# Changing a minibinder's interface with DnaC

The target was DNA replication protein DnaC from uncultured Blautia sp.

Target sequence: MVYDTAGHIFAQFEQQKFTREEEADDHVERVLNCDLLILDDLGSEMTTSFVQSALYQIVNTRQMERRSTIISTNLTPGELARRYTPQIASRIEGEYTLLPFAGEDIRKLKKERARGN

Starting binder: SAMLRAVVAAARRARRDVERETGLRVENFYLRLAGPPNLSPSDLPRVYRIFREIFPRVIAEQQ

The predicted pose of the binder on its target:
Amino acid sequence: MVYDTAGHIFAQFEQQKFTREEEADDHVERVLNCDLLILDDLGSEMTTSFVQSALYQIVNTRQMERRSTIISTNLTPGELARRYTPQIASRIEGEYTLLPFAGEDIRKLKKERARGN
Amino acid sequence: SAMLRAVVAAARRARRDVERETGLRVENFYLRLAGPPNLSPSDLPRVYRIFREIFPRVIAEQQ
Repeated sequence: MVYDTAGHIFAQFEQQKFTREEEADDHVERVLNCDLLILDDLGSEMTTSFVQSALYQIVNTRQMERRSTIISTNLTPGELARRYTPQIASRIEGEYTLLPFAGEDIRKLKKERARGN
Repeated sequence: SAMLRAVVAAARRARRDVERETGLRVENFYLRLAGPPNLSPSDLPRVYRIFREIFPRVIAEQQ
């Protein structure tokens, strides 16, 4: 299991591209190949074409290898689509289950339990 | 997937505990989850602790 912030993960992917050192390769390999990745605080970093490419690589590789991924963000679904390419947003929407941790969903879940448990 | 539900339950428990301890609510926070249930049950306490660190940050950012 690997936990890290999105900004730090993307910085390590960028460092891998510009260094011949194997230390950056090891971090990138753990992010791509661990059984569970928790990618925290997506959207807090400066969004560049490199960040978009790195995120796409992470999502695609982990999907193809059937690995578990959790992405945390304060971006709404609409903000995610605007911040990153439509291709990335569509891939995440198609393959990931959205779980809101906003108050509206908590109240809806309580009502459902009270009615139909 | 029973394991995915267990991960969600651990995150929800961590959120509930942090809200109780701080008296503040988590808002404008989203999880996106994908993949098969390849997780060991021993990973669940680690997931709980990770979210116990995430939610105070989220609450602080809302202040």

Every structure and binding outcome described here was computed rather than measured.

## 1. F29L+L33E

Both changes lay in the binder's strand, where F29 rested against target S72 and F101, and L33 against target I70. Predicted binding was reduced, so the starting design remained the parent. Both positions kept their backbone hydrogen bonds, but L29 traded S72 for T73, and E33 left I70 for target T97 and L99. Losing hydrophobic cover over I70 may have contributed.

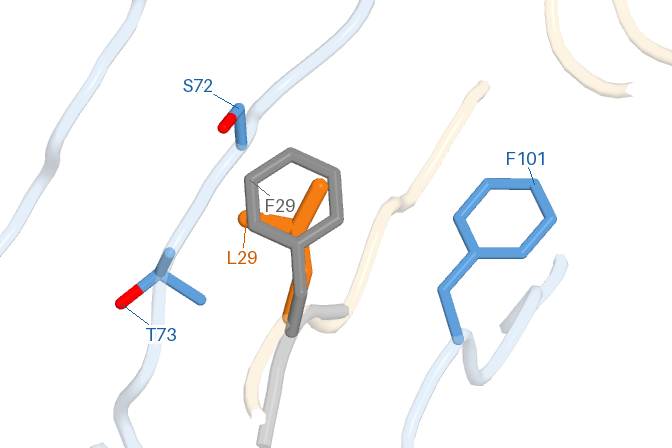
F29L is shown with target S72, T73 and F101, with the old side chain gray, the new one orange and target residues blue. These views use one predicted model apiece and draw its polar contacts as dashes; the text follows the consensus of the predictions, so the two can differ.

## 2. R12E+I54K

In the binder's first helix, R12 touched target F101; in its second, I54 touched target Y3 and D40. This variant left predicted binding essentially unchanged and was set aside. E12 only grazed the target. K54 formed salt bridges with target D40 and D41, but the Y3 contact and binder R57's bridge to D40 disappeared, so gains and losses may have cancelled.

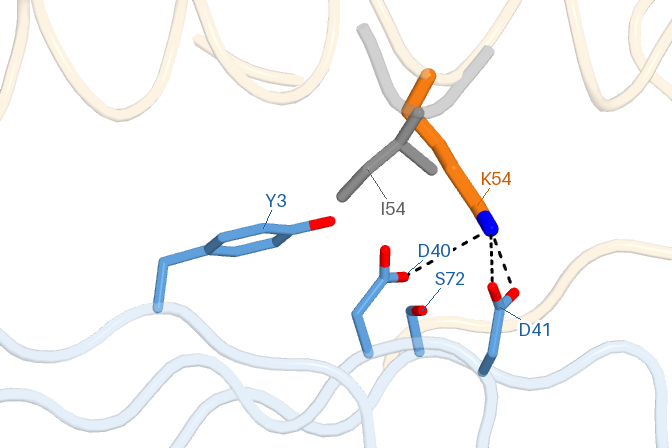
I54K is shown with target Y3, D40, D41 and S72.

## 3. R32L+R46Q

The binder's strand residue R32 lay against target L80, I92, Y96 and L98, while R46, in the second helix, met target M1. Predicted binding stayed about the same, and the parent was retained. L32 exchanged L80 for target I71, and Q46 still reached M1. Neither arginine's charge appeared essential.

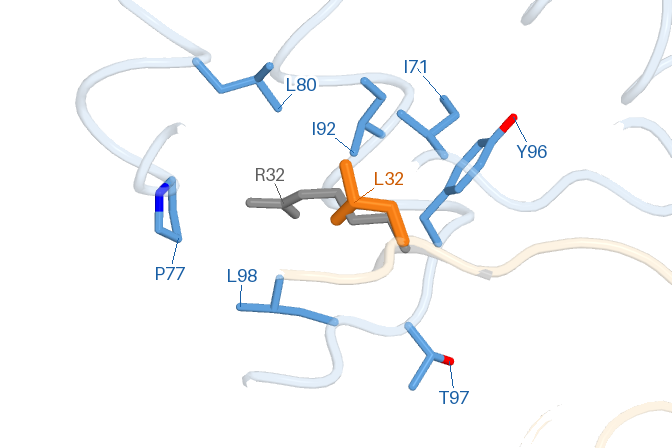
R32L appears among target I71, L80, I92, Y96 and L98.

## 4. F29Y+R32W

This variant changed the binder's F29, which contacted target S72 and F101, and R32, on the largely hydrophobic patch around target I92. Predicted binding improved, making it the new parent.

Y29 hydrogen-bonded to target D40 and S72 and lay against T73 and N74. W32 kept target I92, Y96 and L98, lost L80 and added P77 and E93. Plausibly the tyrosine hydroxyl suited its polar neighbours and the broad indole covered the patch well, but neither change was tested alone.

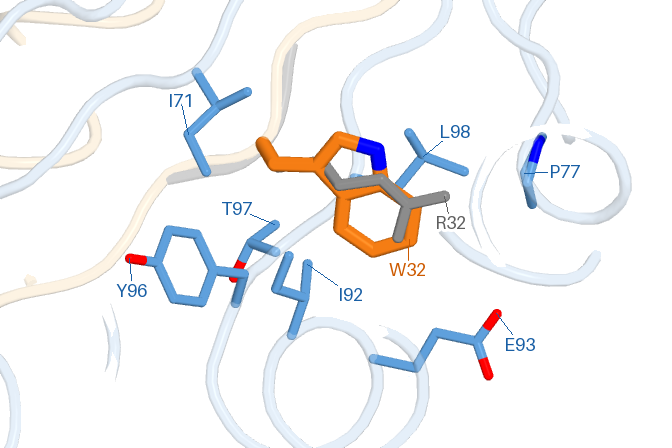
R32W is drawn with target P77, I92, E93, Y96 and L98.

## 5. R15M+R57K

Binder R15, in the first helix, leaned on target F101; R57, in the second, formed a salt bridge with target D40 and touched D41. Replacing both reduced predicted binding, and the arginines stayed. M15 still met F101, and K57 still paired with D40 but lost D41. Arginine's wider charged group may have fitted this acidic pair better, although either change could have been responsible.

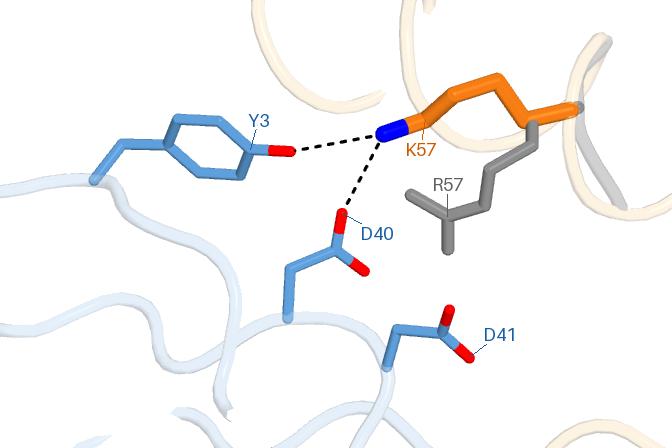
R57K appears beside target Y3, D40 and D41.

## 6. L33E

The binder's L33 covered target I70 while its backbone paired with target T97. With glutamate there, predicted binding was reduced, and the change was dropped. E33 preserved the backbone bond but lay against target T97 and L99 instead of I70. A carboxylate was probably a poor partner for that nonpolar side chain, which could also account for the first variant's result.

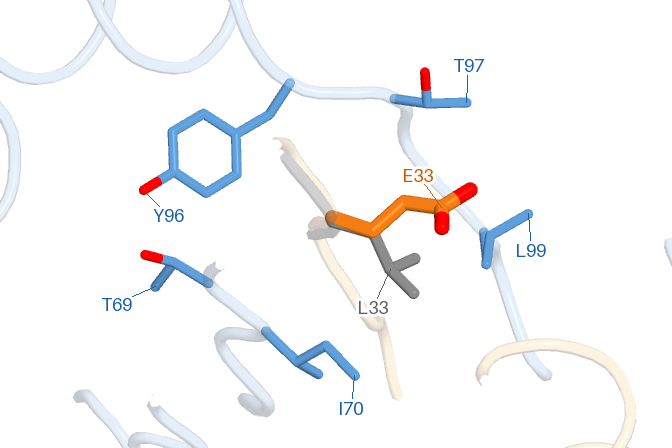
L33E is shown with target I70, T97 and L99.

## 7. R12A+Y29W

In the parent, first-helix R12 only brushed target L99 and F101, whereas strand residue Y29 hydrogen-bonded to target D40 and S72. Predicted binding was greatly reduced, and the variant was discarded. A12 made little contact. W29 kept the S72 bond and reached target D41 but lost the D40 bond. Since other replacements of R12 had so far been tolerated only alongside a second change, blaming the bulkier ring was plausible but uncertain.

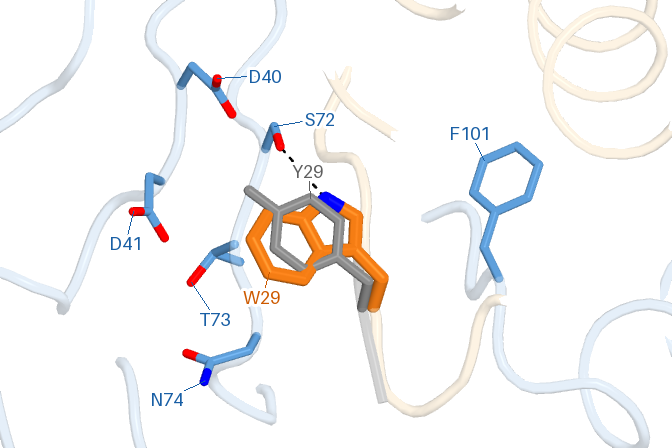
Y29W appears among target D40, D41, S72, T73, N74 and F101.

## 8. R15D+P36A

Binder R15 rested on target F101, and P36, in the loop after the strand, touched target R66 and R67 and made a backbone hydrogen bond to S68. A large reduction in predicted binding followed, so the parent stood. The variant could not be placed reliably on the target, leaving no contacts to explain the result. Both variants that replaced R15 fared poorly, but neither isolated it.

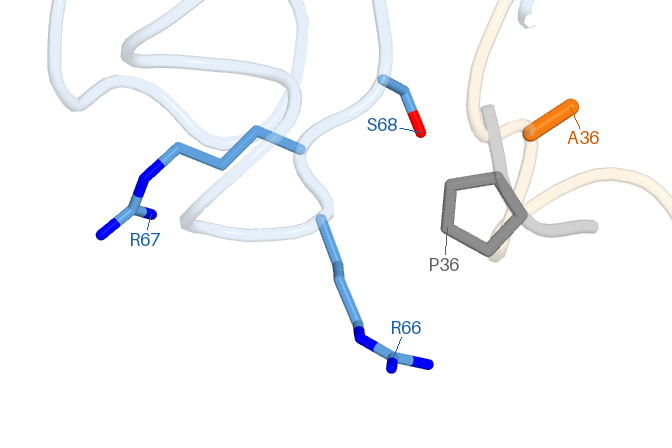
P36A is drawn with target R66, R67 and S68.

## 9. N28E+R46Y

The binder's strand residue N28 skimmed target N74, F101 and A102, while second-helix R46 contacted target M1. Together the changes reduced predicted binding and were not kept. E28 remained peripheral, Y46 still touched M1, and binder V26 gained a backbone hydrogen bond with target G103. These contacts did not explain the loss.

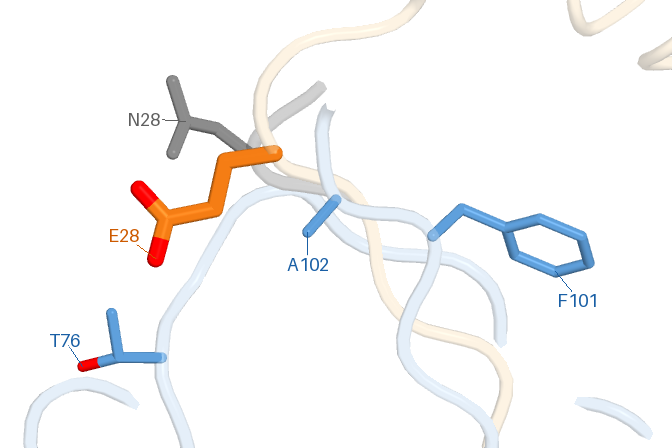
N28E is shown beside target T76, F101 and A102.

## 10. L33Y

Tyrosine replaced the binder's strand leucine that sat against target I70. Predicted binding was reduced, so leucine stayed. Y33 retained both the I70 contact and the backbone bond to target T97, leaving no obvious cause. Perhaps this site suited a compact aliphatic side chain better than a large ring with a polar tip.

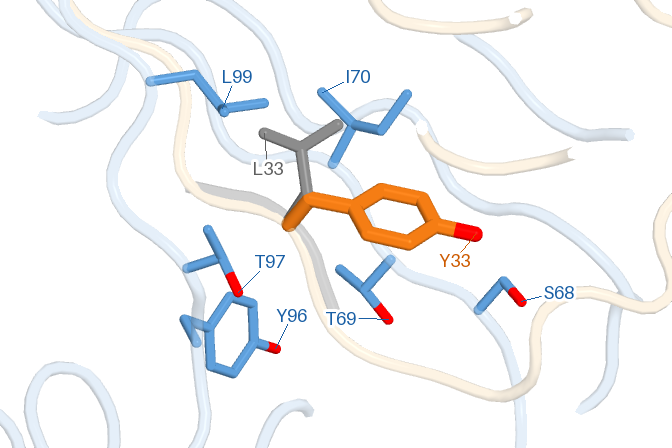
L33Y appears with target I70, T97 and L99.

## 11. E61D

In the binder's second helix, E61 sat near another negative charge, target D41. Shortening it left predicted binding practically unchanged, and the parent was kept. D61 had no consistent contact with the target, suggesting that any repulsion had cost little.

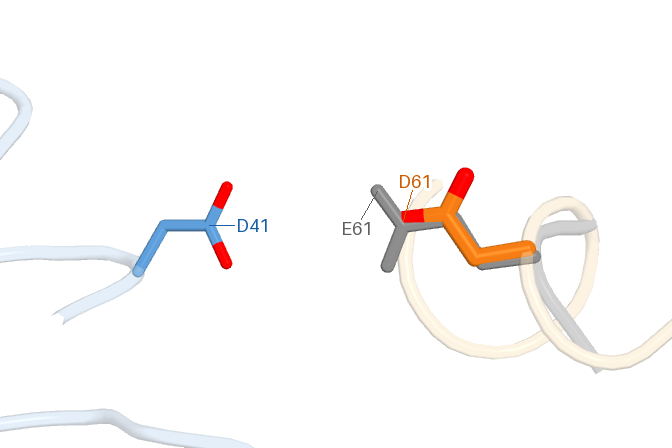
E61D is shown with target D41.

## 12. D43R+R46Q

Both positions belonged to the binder's second helix, where D43 scarcely reached target M1 and R46 lay against it. The pair improved predicted binding and was carried forward.

R43 contacted M1 and formed a salt bridge with target D35, while Q46 kept its M1 contact. Placing a positive charge near D35 was the likeliest benefit, since R46Q had already appeared in a neutral variant, but D43R was never tested alone.

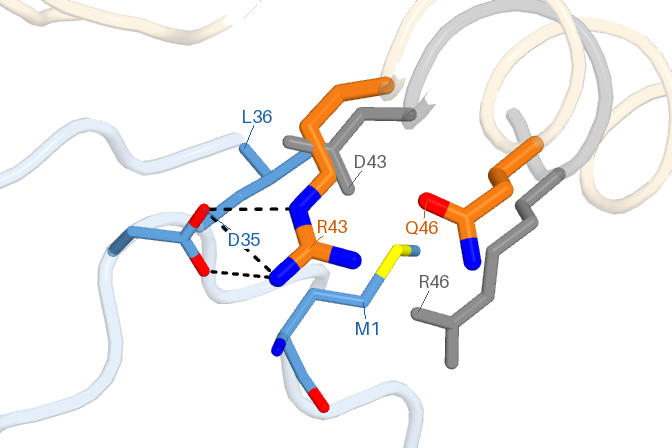
D43R+R46Q is drawn with target M1, D35 and L36.

## 13. A34G

At the end of the binder's strand, A34 touched target Y96 and paired through its backbone with target T69. There was little difference in predicted binding, and alanine was retained. G34 kept the hydrogen bond but lost Y96, so the methyl group apparently contributed little.

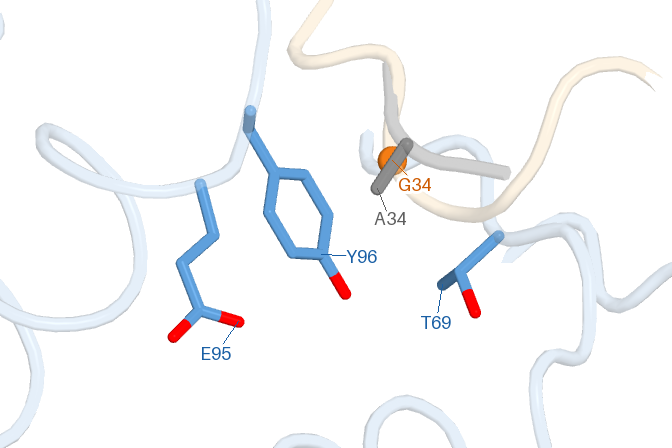
A34G appears beside target T69, E95 and Y96.

## 14. E27D

Binder E27, in the loop before the strand, contacted target G103. Predicted binding was effectively unchanged, and the change was not adopted. The shorter D27 lost that contact and only brushed target F101 and A102, as might be expected of a tolerant position at the rim.

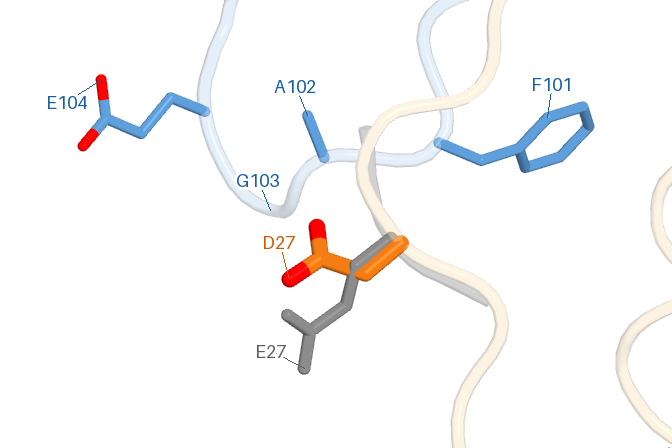
E27D is shown with target F101, A102, G103 and E104.

## 15. L33G+F51Y

The binder's L33 and F51 both contacted target I70, from the strand and second helix respectively. Changing them sharply reduced predicted binding, and the parent stayed. G33 kept only its backbone bond to target T97, and Y51 shifted to target I38. Although binder L31 now reached I70, losing both original contacts probably weakened this hydrophobic cluster. Glycine may also have loosened the strand.

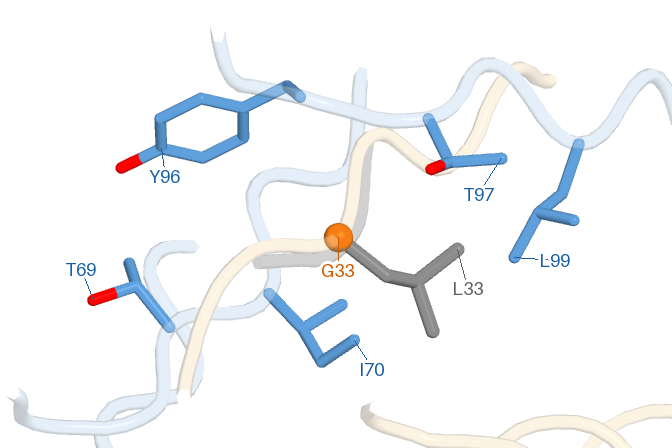
L33G is drawn with target I70, T97 and L99.

## 16. P36M

The parent's loop residue P36 lay against target R66 and R67. With methionine there, predicted binding improved, and this variant became the parent.

M36 rested on target S68. Nearby, the backbone of binder G35 gained a hydrogen bond to S68, and binder N38 gained one to the backbone of R66. Binder L4 also reached target T97, though a few contacts elsewhere were lost. Removing proline's constraint may have let the loop settle more favourably. Alanine would also have removed it, but the accompanying R15D obscured its effect.

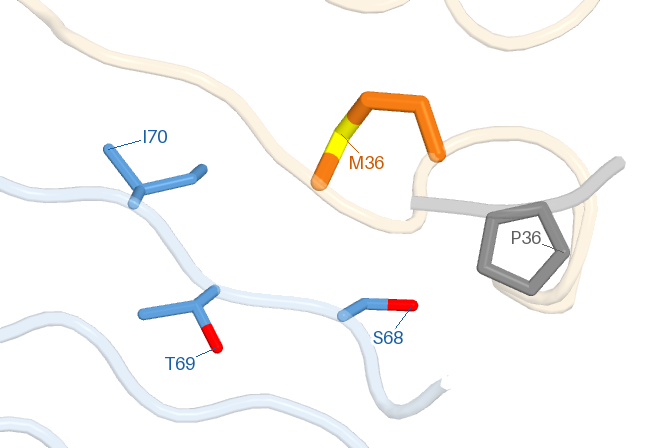
P36M is shown with target S68, T69 and I70, with the old binder superimposed on the new pose.

## 17. L4M

Early in the binder's first helix, L4 touched target T97. Methionine left predicted binding much the same and was not carried forward. M4 also met T97, suggesting that these similarly sized nonpolar side chains served equally well.

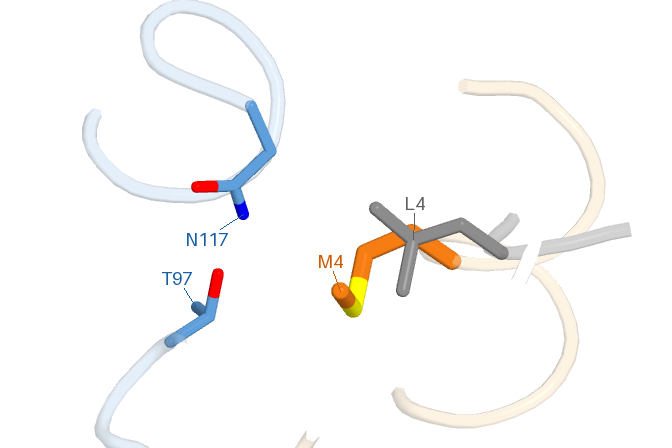
L4M appears with target T97 and N117.

## 18. R12M

Binder R12, in the first helix, made only glancing contact with target L99 and F101. Predicted binding was about unchanged, so the parent remained. M12 settled against F101, as did binder V26, but extra packing around this already well-covered ring seemed to add little.

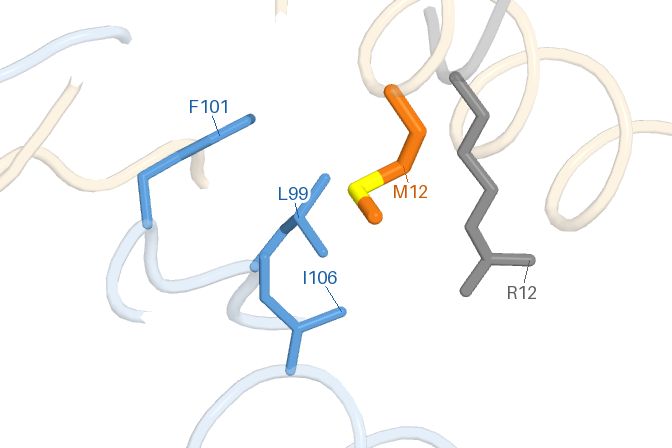
R12M is drawn with target L99, F101 and I106.

## The final design and what the target favoured

The best design was variant 16, carrying F29Y+R32W+P36M+D43R+R46Q. Its predicted binding was greatly improved over the start, and its interface was modelled with confidence.

Final binder: SAMLRAVVAAARRARRDVERETGLRVENYYLWLAGMPNLSPSRLPQVYRIFREIFPRVIAEQQ

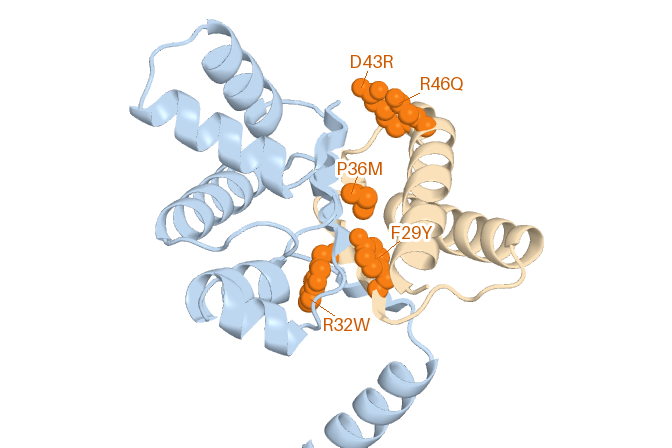
The final complex is shown with the target pale blue, the binder pale orange and side chains that differ from the start as orange spheres.

The predictions favoured a binder whose strand, residues 28 to 34, paired through its backbone with target T69, I71 and T73 on one side and T97, L99 and F101 on the other. Along it, the preferred combination was tyrosine at 29, hydrogen-bonding to target S72, and tryptophan at 32, covering target I92, Y96 and L98. Leucine at 33, joining binder F51 against target I70, had the most direct support. Binder Y30 and L31 also packed extensively but were never varied.

Around the strand, the predictions favoured methionine over proline at binder position 36, and arginine at 43 facing target D35, together with glutamine at 46. The best design also retained R15 against target F101 and R57 beside target D40. Binder positions 4, 12, 27, 34 and 61 tolerated the single changes tried.

The predictions argued against glutamate or tyrosine at binder position 33. Less certainly, because the changes came in pairs, they also argued against glycine there, leucine or tryptophan at 29, and replacing R15.